A nanobody meets a Bacteroidales Bro-N domain-containing protein

The surface this nanobody covers combines helices, strands and the loops around them, with aromatic and aliphatic side chains set among charged ones. It belongs to a Bro-N domain-containing protein from Bacteroidales. Every verdict on binding here, like every structure, comes from prediction rather than measurement.

Target sequence: MFQTFLINGKNKRYAMIKIGNFEIEYDRNAPERVAVKIETDKNGEVWLSKCDIARAYDVFVQSVNAGLKSLAKTGDFDEYTDVRVEHFIYNGKNCSTDLYGLKTIVALGFRMKGLKCEAFRKWAARRLAESFEAKKNTVILCMTGEKRKGLN

Starting nanobody: QVQLQESGGGLVQAGGSLRLSCAASGTIVSNYYNGWYRQAPGKEREFVATIYGRGRTYYADSVKGRFTISRDNAKNTVYLQMNSLKPEDTAVYYCAVIKRDVYTDSPPIYYWGQGTQVTVSS

Folding the sequences together gives this model.
């Protein structure tokens, strides 16, 4: 199980630890058909490296770096609570990769530029709106007069 | 100049406990990532635990629930409490101070102690 990730500004192939996955299926000829696949582990978690996040959004890692800095400035990312660090040895040298949780992965989609980022934001807005409409449908029972005095 | 000195290793029976200490000078441990690593004979050095920021911790799966990393900022010291020790925990344990920058591609810089031996007899 191997992935490419950055070490000293260069891509390297190593056995990488990631937890879950995050993918955006996007076709610029049919952008309304964008699909976001979020695969969690048994604990409901997703932890991805910067390289995996950059690949998912089809951006450069430098864009991920800038997005993290932007989130930190607004209090939406704290490197001391929102990062998981994985350590390993390569050619006798200690290496590490930072993993970022689902909250940060999603937030980055709102800070970075690019076609997949735009598609993700539209997808996310639709899913949030649909979730609110589903809650509205669930409350229909109260609106059909079944319990008018118990509404609330 | 960063200097790290581990202590607290020794021989212990399986099921026993040890507490490792890592006293640091030439740096302030709370400003960086702090970690414990171990190396068994004939094996590569492996990650055990890390603490950073406001006390966020991570553990290798093999030690989760048995080991606890902690930090005393006033003493500039990092600890590893090891409970329910097993023979497979036998290794030289190394303290590390790790300078990293999550906002750039700069590689982390590791400062290592000299290690302390932990031997767990069955």
């Amino acid at each position: 199980m191997f992935q490419t990730f950055l070490i000293n500004g260069k891509n390297k192939r190593y056995a990488m630890i990631k937890i879950g996955n995050f993918e955006i299926e996007y076709d610029r000829n049919a952008p309304e058909r964008v699909a976001v696949k979020i695969e969690t582990d048994k604990n409901g978690e997703v932890w991805l490296s910067k390289c995996d996040i950059a690949r998912a959004y089809d951006v450069f890692v430098q864009s991920v770096n800038a997005g993290l800095k932007s989130l930190a400035k607004t209090g939406d990312f704290d490197e001391y609570t929102d990062v998981r660090v994985e350590h390993f040895i390569y050619n006798g040298k200690n290496c590490s990769t930072d993993l970022y949780g689902l909250k940060t992965i999603v937030a980055l989609g709102f800070r970075m530029k690019g076609l997949k980022c735009e598609a993700f934001r539209k997808w996310a807005a639709r899913r949030l709106a649909e979730s609110f409409e589903a809650k509205k449908n669930t409350v229909i029972l109260c609106m059909t007069g079944e319990k008018r005095k118990g509404l609330n | 100049q960063v200097q790290l000195q581990e202590s607290g290793g020794g021989l212990v029976q399986a099921g026993g406990s040890l507490r490792l200490s890592c006293a640091a000078s030439g740096t302030i441990v709370s400003n960086y990532y702090n970690g414990w690593y171990r190396q068994a004979p004939g094996k590569e050095r492996e990650f055990v635990a890390t603490i950073y920021g406001r006390g966020r911790t991570y553990y290798a799966d093999s030690v989760k629930g048995r080991f606890t990393i902690s930090r005393d900022n006033a003493k500039n010291t990092v600890y590893l409490q090891m409970n329910s020790l097993k023979p497979e925990d036998t290794a030289v344990y190394y303290c590390a101070v790790i300078k990293r920058d999550v906002y750039t591609d700069s590689p982390p810089i590791y400062y290592w102690g000299q290690g302390t031996q932990v031997t767990v007899s069955s």

At the start, the binder's CDR3 loop reaches the target's helices around Lys50 and Leu68, while CDR1, CDR2 and the framework cover target Tyr80 through His87. Each mutant is compared with its parent, the best design so far.

What does Tyr33→Glu + Val102→Phe do? Tyr33 in CDR1 rests on target Val85, while Val102 in CDR3 touches target Phe77 and Glu79 and hydrogen-bonds through its backbone to Lys50. The pair is predicted to boost binding and becomes the parent. Glu33 and binder Thr50 both hydrogen-bond to target His87, and Phe102 keeps the backbone bond while lying across target Glu79, Val83 and Asp98. The new bonds, the broad ring or both may outweigh a lost salt bridge between binder Arg100 and target Asp98.

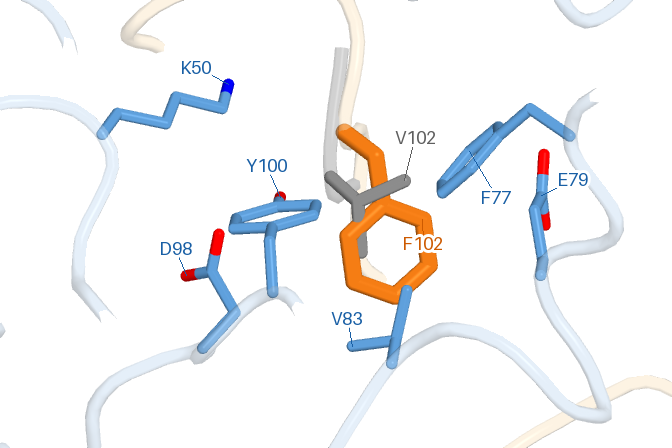
Val102→Phe, old side chain in gray and new in orange, with target Lys50, Glu79, Val83 and Asp98 in blue. Only one of the repeated predictions is pictured each time, with dashes for its possible hydrogen bonds; the discussion ignores those that don't recur across predictions.

How about Arg56→Ile + Arg100→Ile? Arg56 in CDR2 sits against the like-charged target Arg84, and Arg100 in CDR3 touches target Val85 and hydrogen-bonds to Ser96. The result is a large predicted loss. Ile56 finds no steady partner, and Ile100 keeps only Val85. Any relief from charge repulsion seems too small to cover the missing contacts.

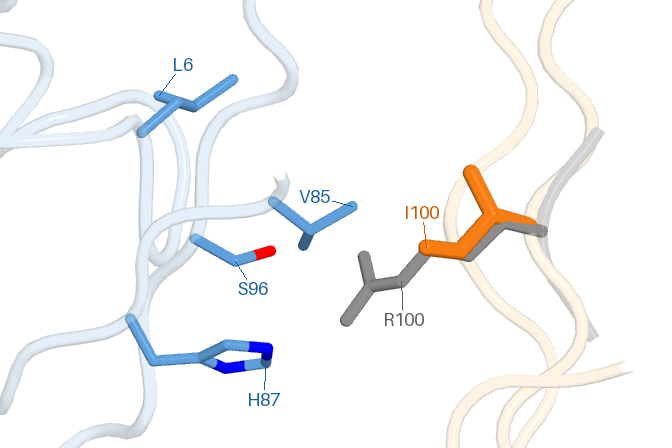
Arg100→Ile near target Val85, His87 and Ser96.

What happens with Arg100→Lys, replacing the same partner of target Val85 and Ser96? It is predicted to be tolerated, with no clear change, so the parent stays. Lys100 forms a salt bridge with target Asp98 and binder Tyr110 reaches target Leu6, while binder Thr104 loses its backbone bond to target Lys50. These exchanges may roughly cancel.

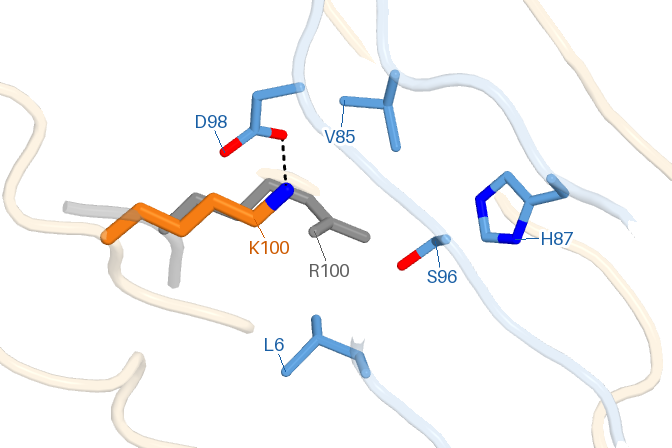
Arg100→Lys near target Val85, Ser96 and Asp98.

What comes of Glu33→Leu + Phe102→Asn + Thr104→Gln? Glu33 bonds to target His87, Phe102 covers target Glu79, Val83 and Asp98, and both CDR3 residues hold target Lys50 by their backbones. The mutant is predicted to be very damaging. The backbone bonds survive, Leu33 touches target Val85, and Asn102 hydrogen-bonds to target Glu79 and Tyr100. Apparently these contacts cannot replace the ring and the glutamate's bond together.

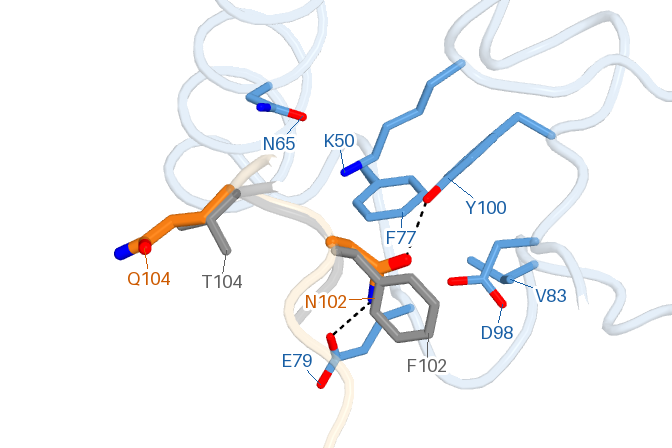
Phe102→Asn + Thr104→Gln near target Lys50, Asn65, Glu79 and Tyr100.

How does Ser30→Gly + Gly53→Ile + Arg100→Gln fare? Ser30 in CDR1 and Gly53 in CDR2 only graze target Tyr80, while Arg100 engages target Val85 and Ser96. The predicted effect is strongly negative. The nanobody cannot be placed reliably on the target, leaving no contacts to show which substitution is responsible.

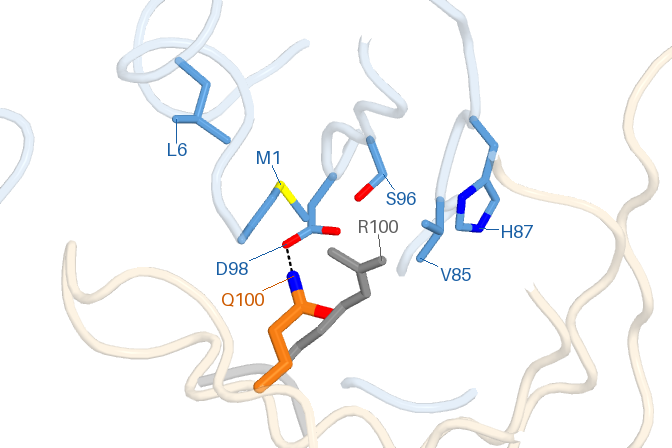
Arg100→Gln near target Val85, Ser96 and Asp98.

And Tyr52→Asn + Gly53→Tyr + Arg100→Ala? Besides the glycine near target Tyr80 and the arginine at target Ser96, this replaces CDR2's Tyr52, which lies on target Val83 and Val85 and bonds to the Glu79 backbone. It is predicted to diminish binding sharply, again without a trustworthy bound arrangement. Shortening two contacting side chains could be the cause, as could crowding at the former glycine.

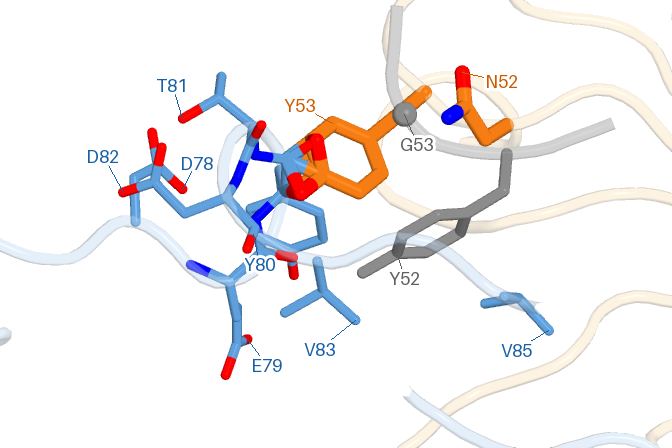
Tyr52→Asn + Gly53→Tyr near target Glu79, Tyr80, Val83 and Val85.

What about Glu33→Tyr + Gly55→Asp + Phe102→Ile? Glu33 holds target His87, Phe102 spans target Glu79, Val83 and Asp98, and Gly55 in CDR2 has no steady partner. This is predicted to be harmful. Tyr33 settles on target Tyr80 and Val85, Asp55 stays unengaged, and Ile102 touches target Phe77 and Glu79, as valine did. The loss may reflect the disappearance of both His87 hydrogen bonds and the ring's reach.

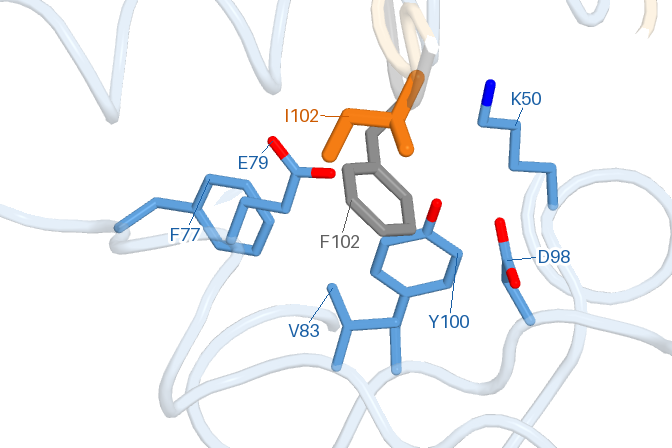
Phe102→Ile near target Phe77, Glu79, Val83 and Asp98.

Where does Gly53→Leu + Phe102→Ile lead? The glycine skims target Tyr80, and the ring rests on target Glu79, Val83 and Asp98. A large predicted loss follows. Leu53 leans on Tyr80 and Ile102 again meets target Phe77 and Glu79, but binder Asn31 and Thr50 lose their hydrogen bonds to target Tyr80 and His87, respectively. Bulk at position 53 may disturb its neighbors, though its effect is not isolated.

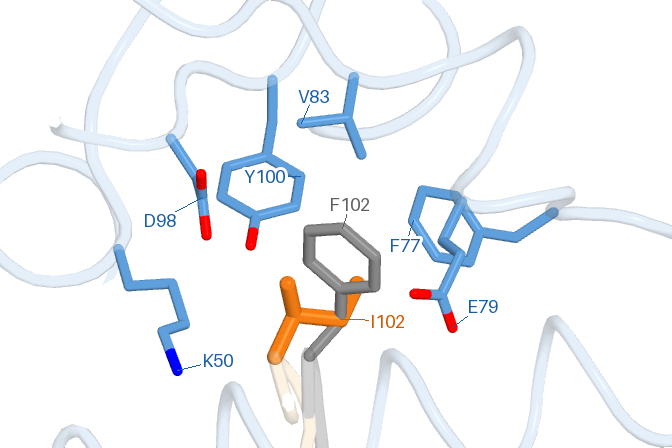
Phe102→Ile near target Lys50, Phe77 and Glu79.

What follows from Asp101→Ser + Phe102→Asn? Asp101 in CDR3 only brushes target Lys50, next to the ring that covers target Val83 and Asp98. The predicted effect is negative. Ser101 remains at the margin, while Asn102 touches target Phe77 and bonds to Glu79 and Tyr100. Once more, a small polar side chain looks a poor substitute for the ring, although the serine may share the blame.

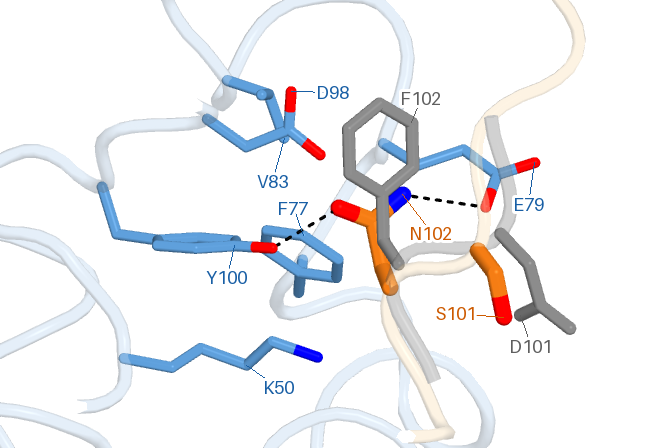
Asp101→Ser + Phe102→Asn near target Lys50, Phe77, Glu79 and Tyr100.

What does Tyr58→Glu do in CDR2, where the tyrosine lies against target His87? It is predicted to diminish binding. Glu58 ends up near target Glu86, and binder Thr50 loses its bond to His87. Repulsion between the two carboxylates is a likely reason.

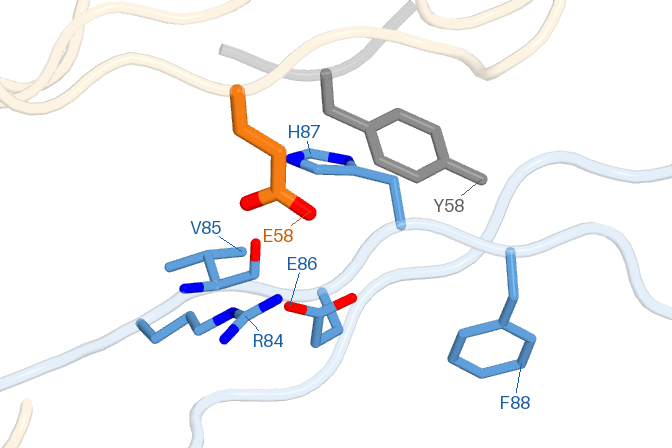
Tyr58→Glu near target Glu86 and His87.

How does Tyr58→Phe fare at that same contact with target His87? It is predicted to be harmless but offers no clear gain, and the parent stays. Phe58 rests against target Glu86, suggesting that the tyrosine's hydroxyl contributes little.

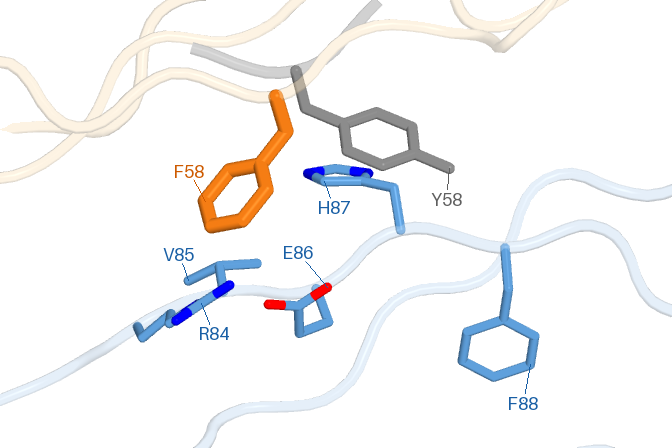
Tyr58→Phe near target Glu86 and His87.

What happens with Ser30→Met + Tyr103→Asp? Ser30 grazes target Tyr80, while Tyr103 in CDR3 nestles among target Leu68, Lys69, Ala72 and Phe77. The pair is predicted to be severely damaging, and no dependable complex emerges. A short, charged side chain probably suits that largely nonpolar patch poorly, since burying a carboxylate means stripping away its water.

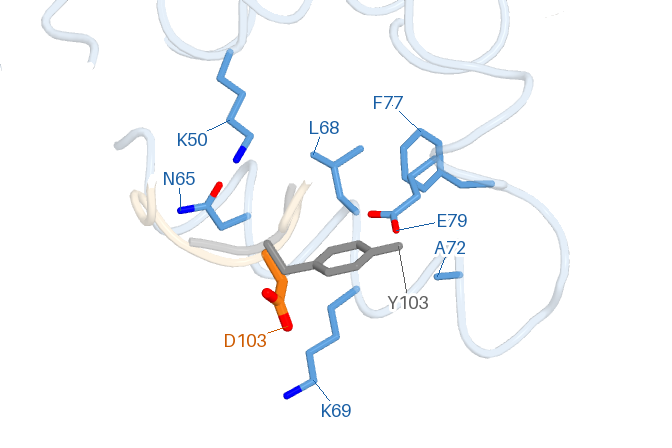
Tyr103→Asp near target Leu68, Lys69, Ala72 and Phe77.

What about Asp101→Leu, where the aspartate makes only glancing contact with target Lys50? The predicted loss is large. Leu101 is just as marginal, and binder Arg100 regains its salt bridge to target Asp98, so the contacts do not explain the result. Perhaps the aspartate helps shape CDR3.

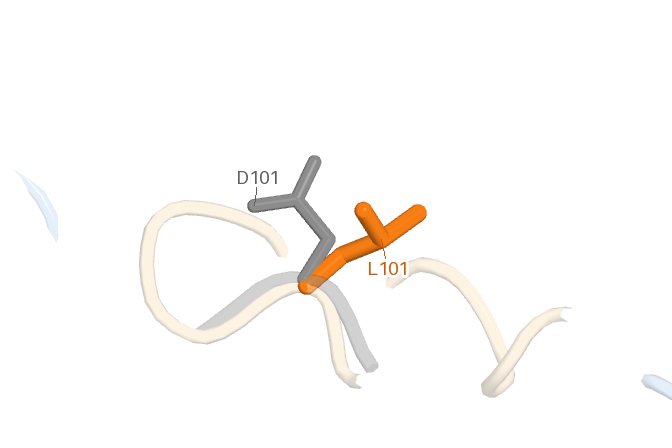
Asp101→Leu, with no target residue close enough to be drawn.

What comes of Ser30→Met + Asp105→Met + Tyr110→Val? Ser30 skims target Tyr80; in CDR3, Asp105 hydrogen-bonds to target Asn65 and Tyr110 has no steady partner. The trio is predicted to be advantageous and becomes the parent. Met30 lies on Tyr80, Met105 rests on target Val61, and Val110 remains unengaged. The flexible methionines plausibly add useful nonpolar contact, though no single substitution can take the credit. Met30's presence here also points to Tyr103→Asp as the earlier culprit.

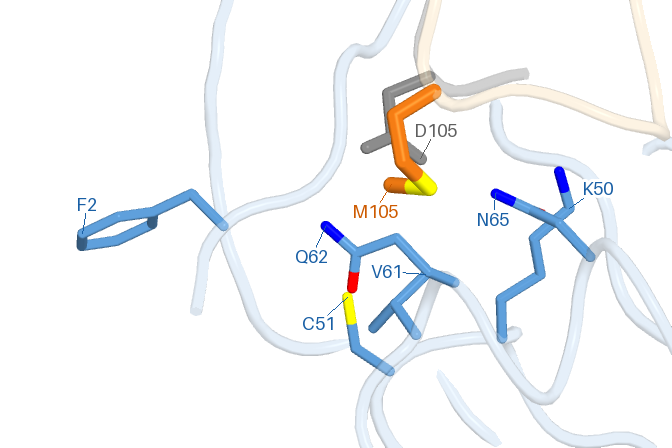
Asp105→Met near target Val61, Gln62 and Asn65.

Where does Tyr58→Gly lead? In this parent, the tyrosine touches target Glu86 and His87 and hydrogen-bonds to the former. The outcome is a predicted gain, and the substitution is kept. Gly58 makes no steady contact, but the nanobody shifts. The backbones of framework Arg45 and Phe47 now bond to target Asn94, and binder Tyr52 reaches target Arg84, while hydrogen bonds from Thr50 to target His87 and from Tyr52 to target Glu79 disappear. Removing the ring without adding a charge may let the binder settle more favorably.

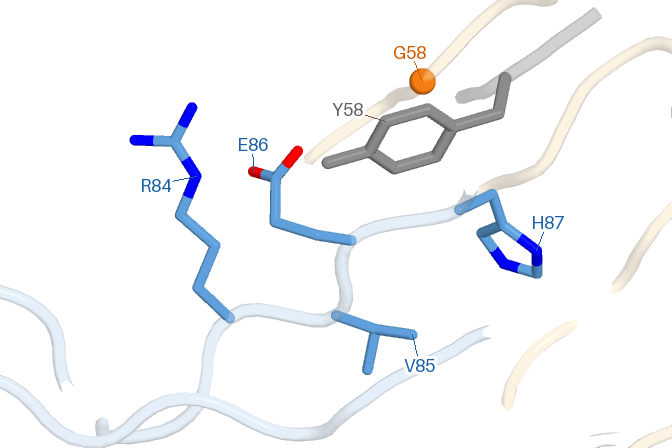
Tyr58→Gly near target Arg84, Glu86 and His87.

The best design overall carries Ser30→Met + Tyr33→Glu + Tyr58→Gly + Val102→Phe + Asp105→Met + Tyr110→Val. It shows a large predicted gain over the start, with a confidently modelled interface.

Final sequence: QVQLQESGGGLVQAGGSLRLSCAASGTIVMNYENGWYRQAPGKEREFVATIYGRGRTGYADSVKGRFTISRDNAKNTVYLQMNSLKPEDTAVYYCAVIKRDFYTMSPPIVYWGQGTQVTVSS

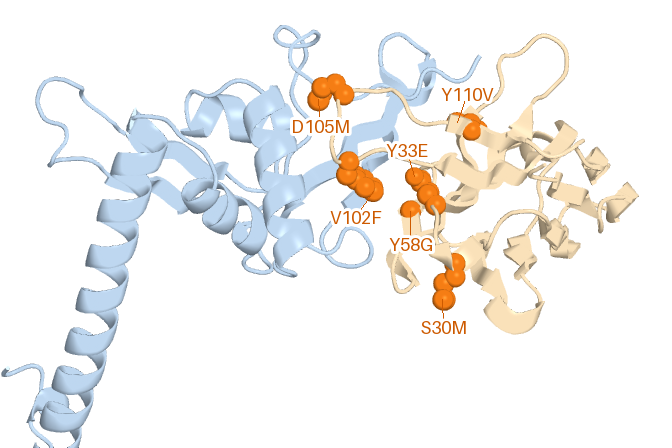
The final complex, target in pale blue and binder in pale orange, with side chains that differ from the start as orange spheres.

Against this target, the predictions favor two aromatics in CDR3: Phe102 over target Glu79, Val83 and Asp98, and Tyr103 against the helical patch around target Leu68. Beside them, they favor keeping Asp101 and a long, positive arginine or lysine at binder position 100. They also favor Glu33 facing target His87, Tyr52 on the strand at target Val85, and methionines at 30 and 105 for target Tyr80 and Val61. Evidence for these four, as for the CDR3 aromatics, comes from combined substitutions. Glycine is preferred at binder position 58, in an arrangement where the framework backbone meets target Asn94.

The predictions disfavor a negative charge near target Glu86, and combinations that enlarge binder Gly53, remove the charge at 100 or give up either CDR3 ring. Nor do they reliably reward an extra polar contact: the salt bridge from binder Arg100 to target Asp98 returns in several mutants predicted to bind less well.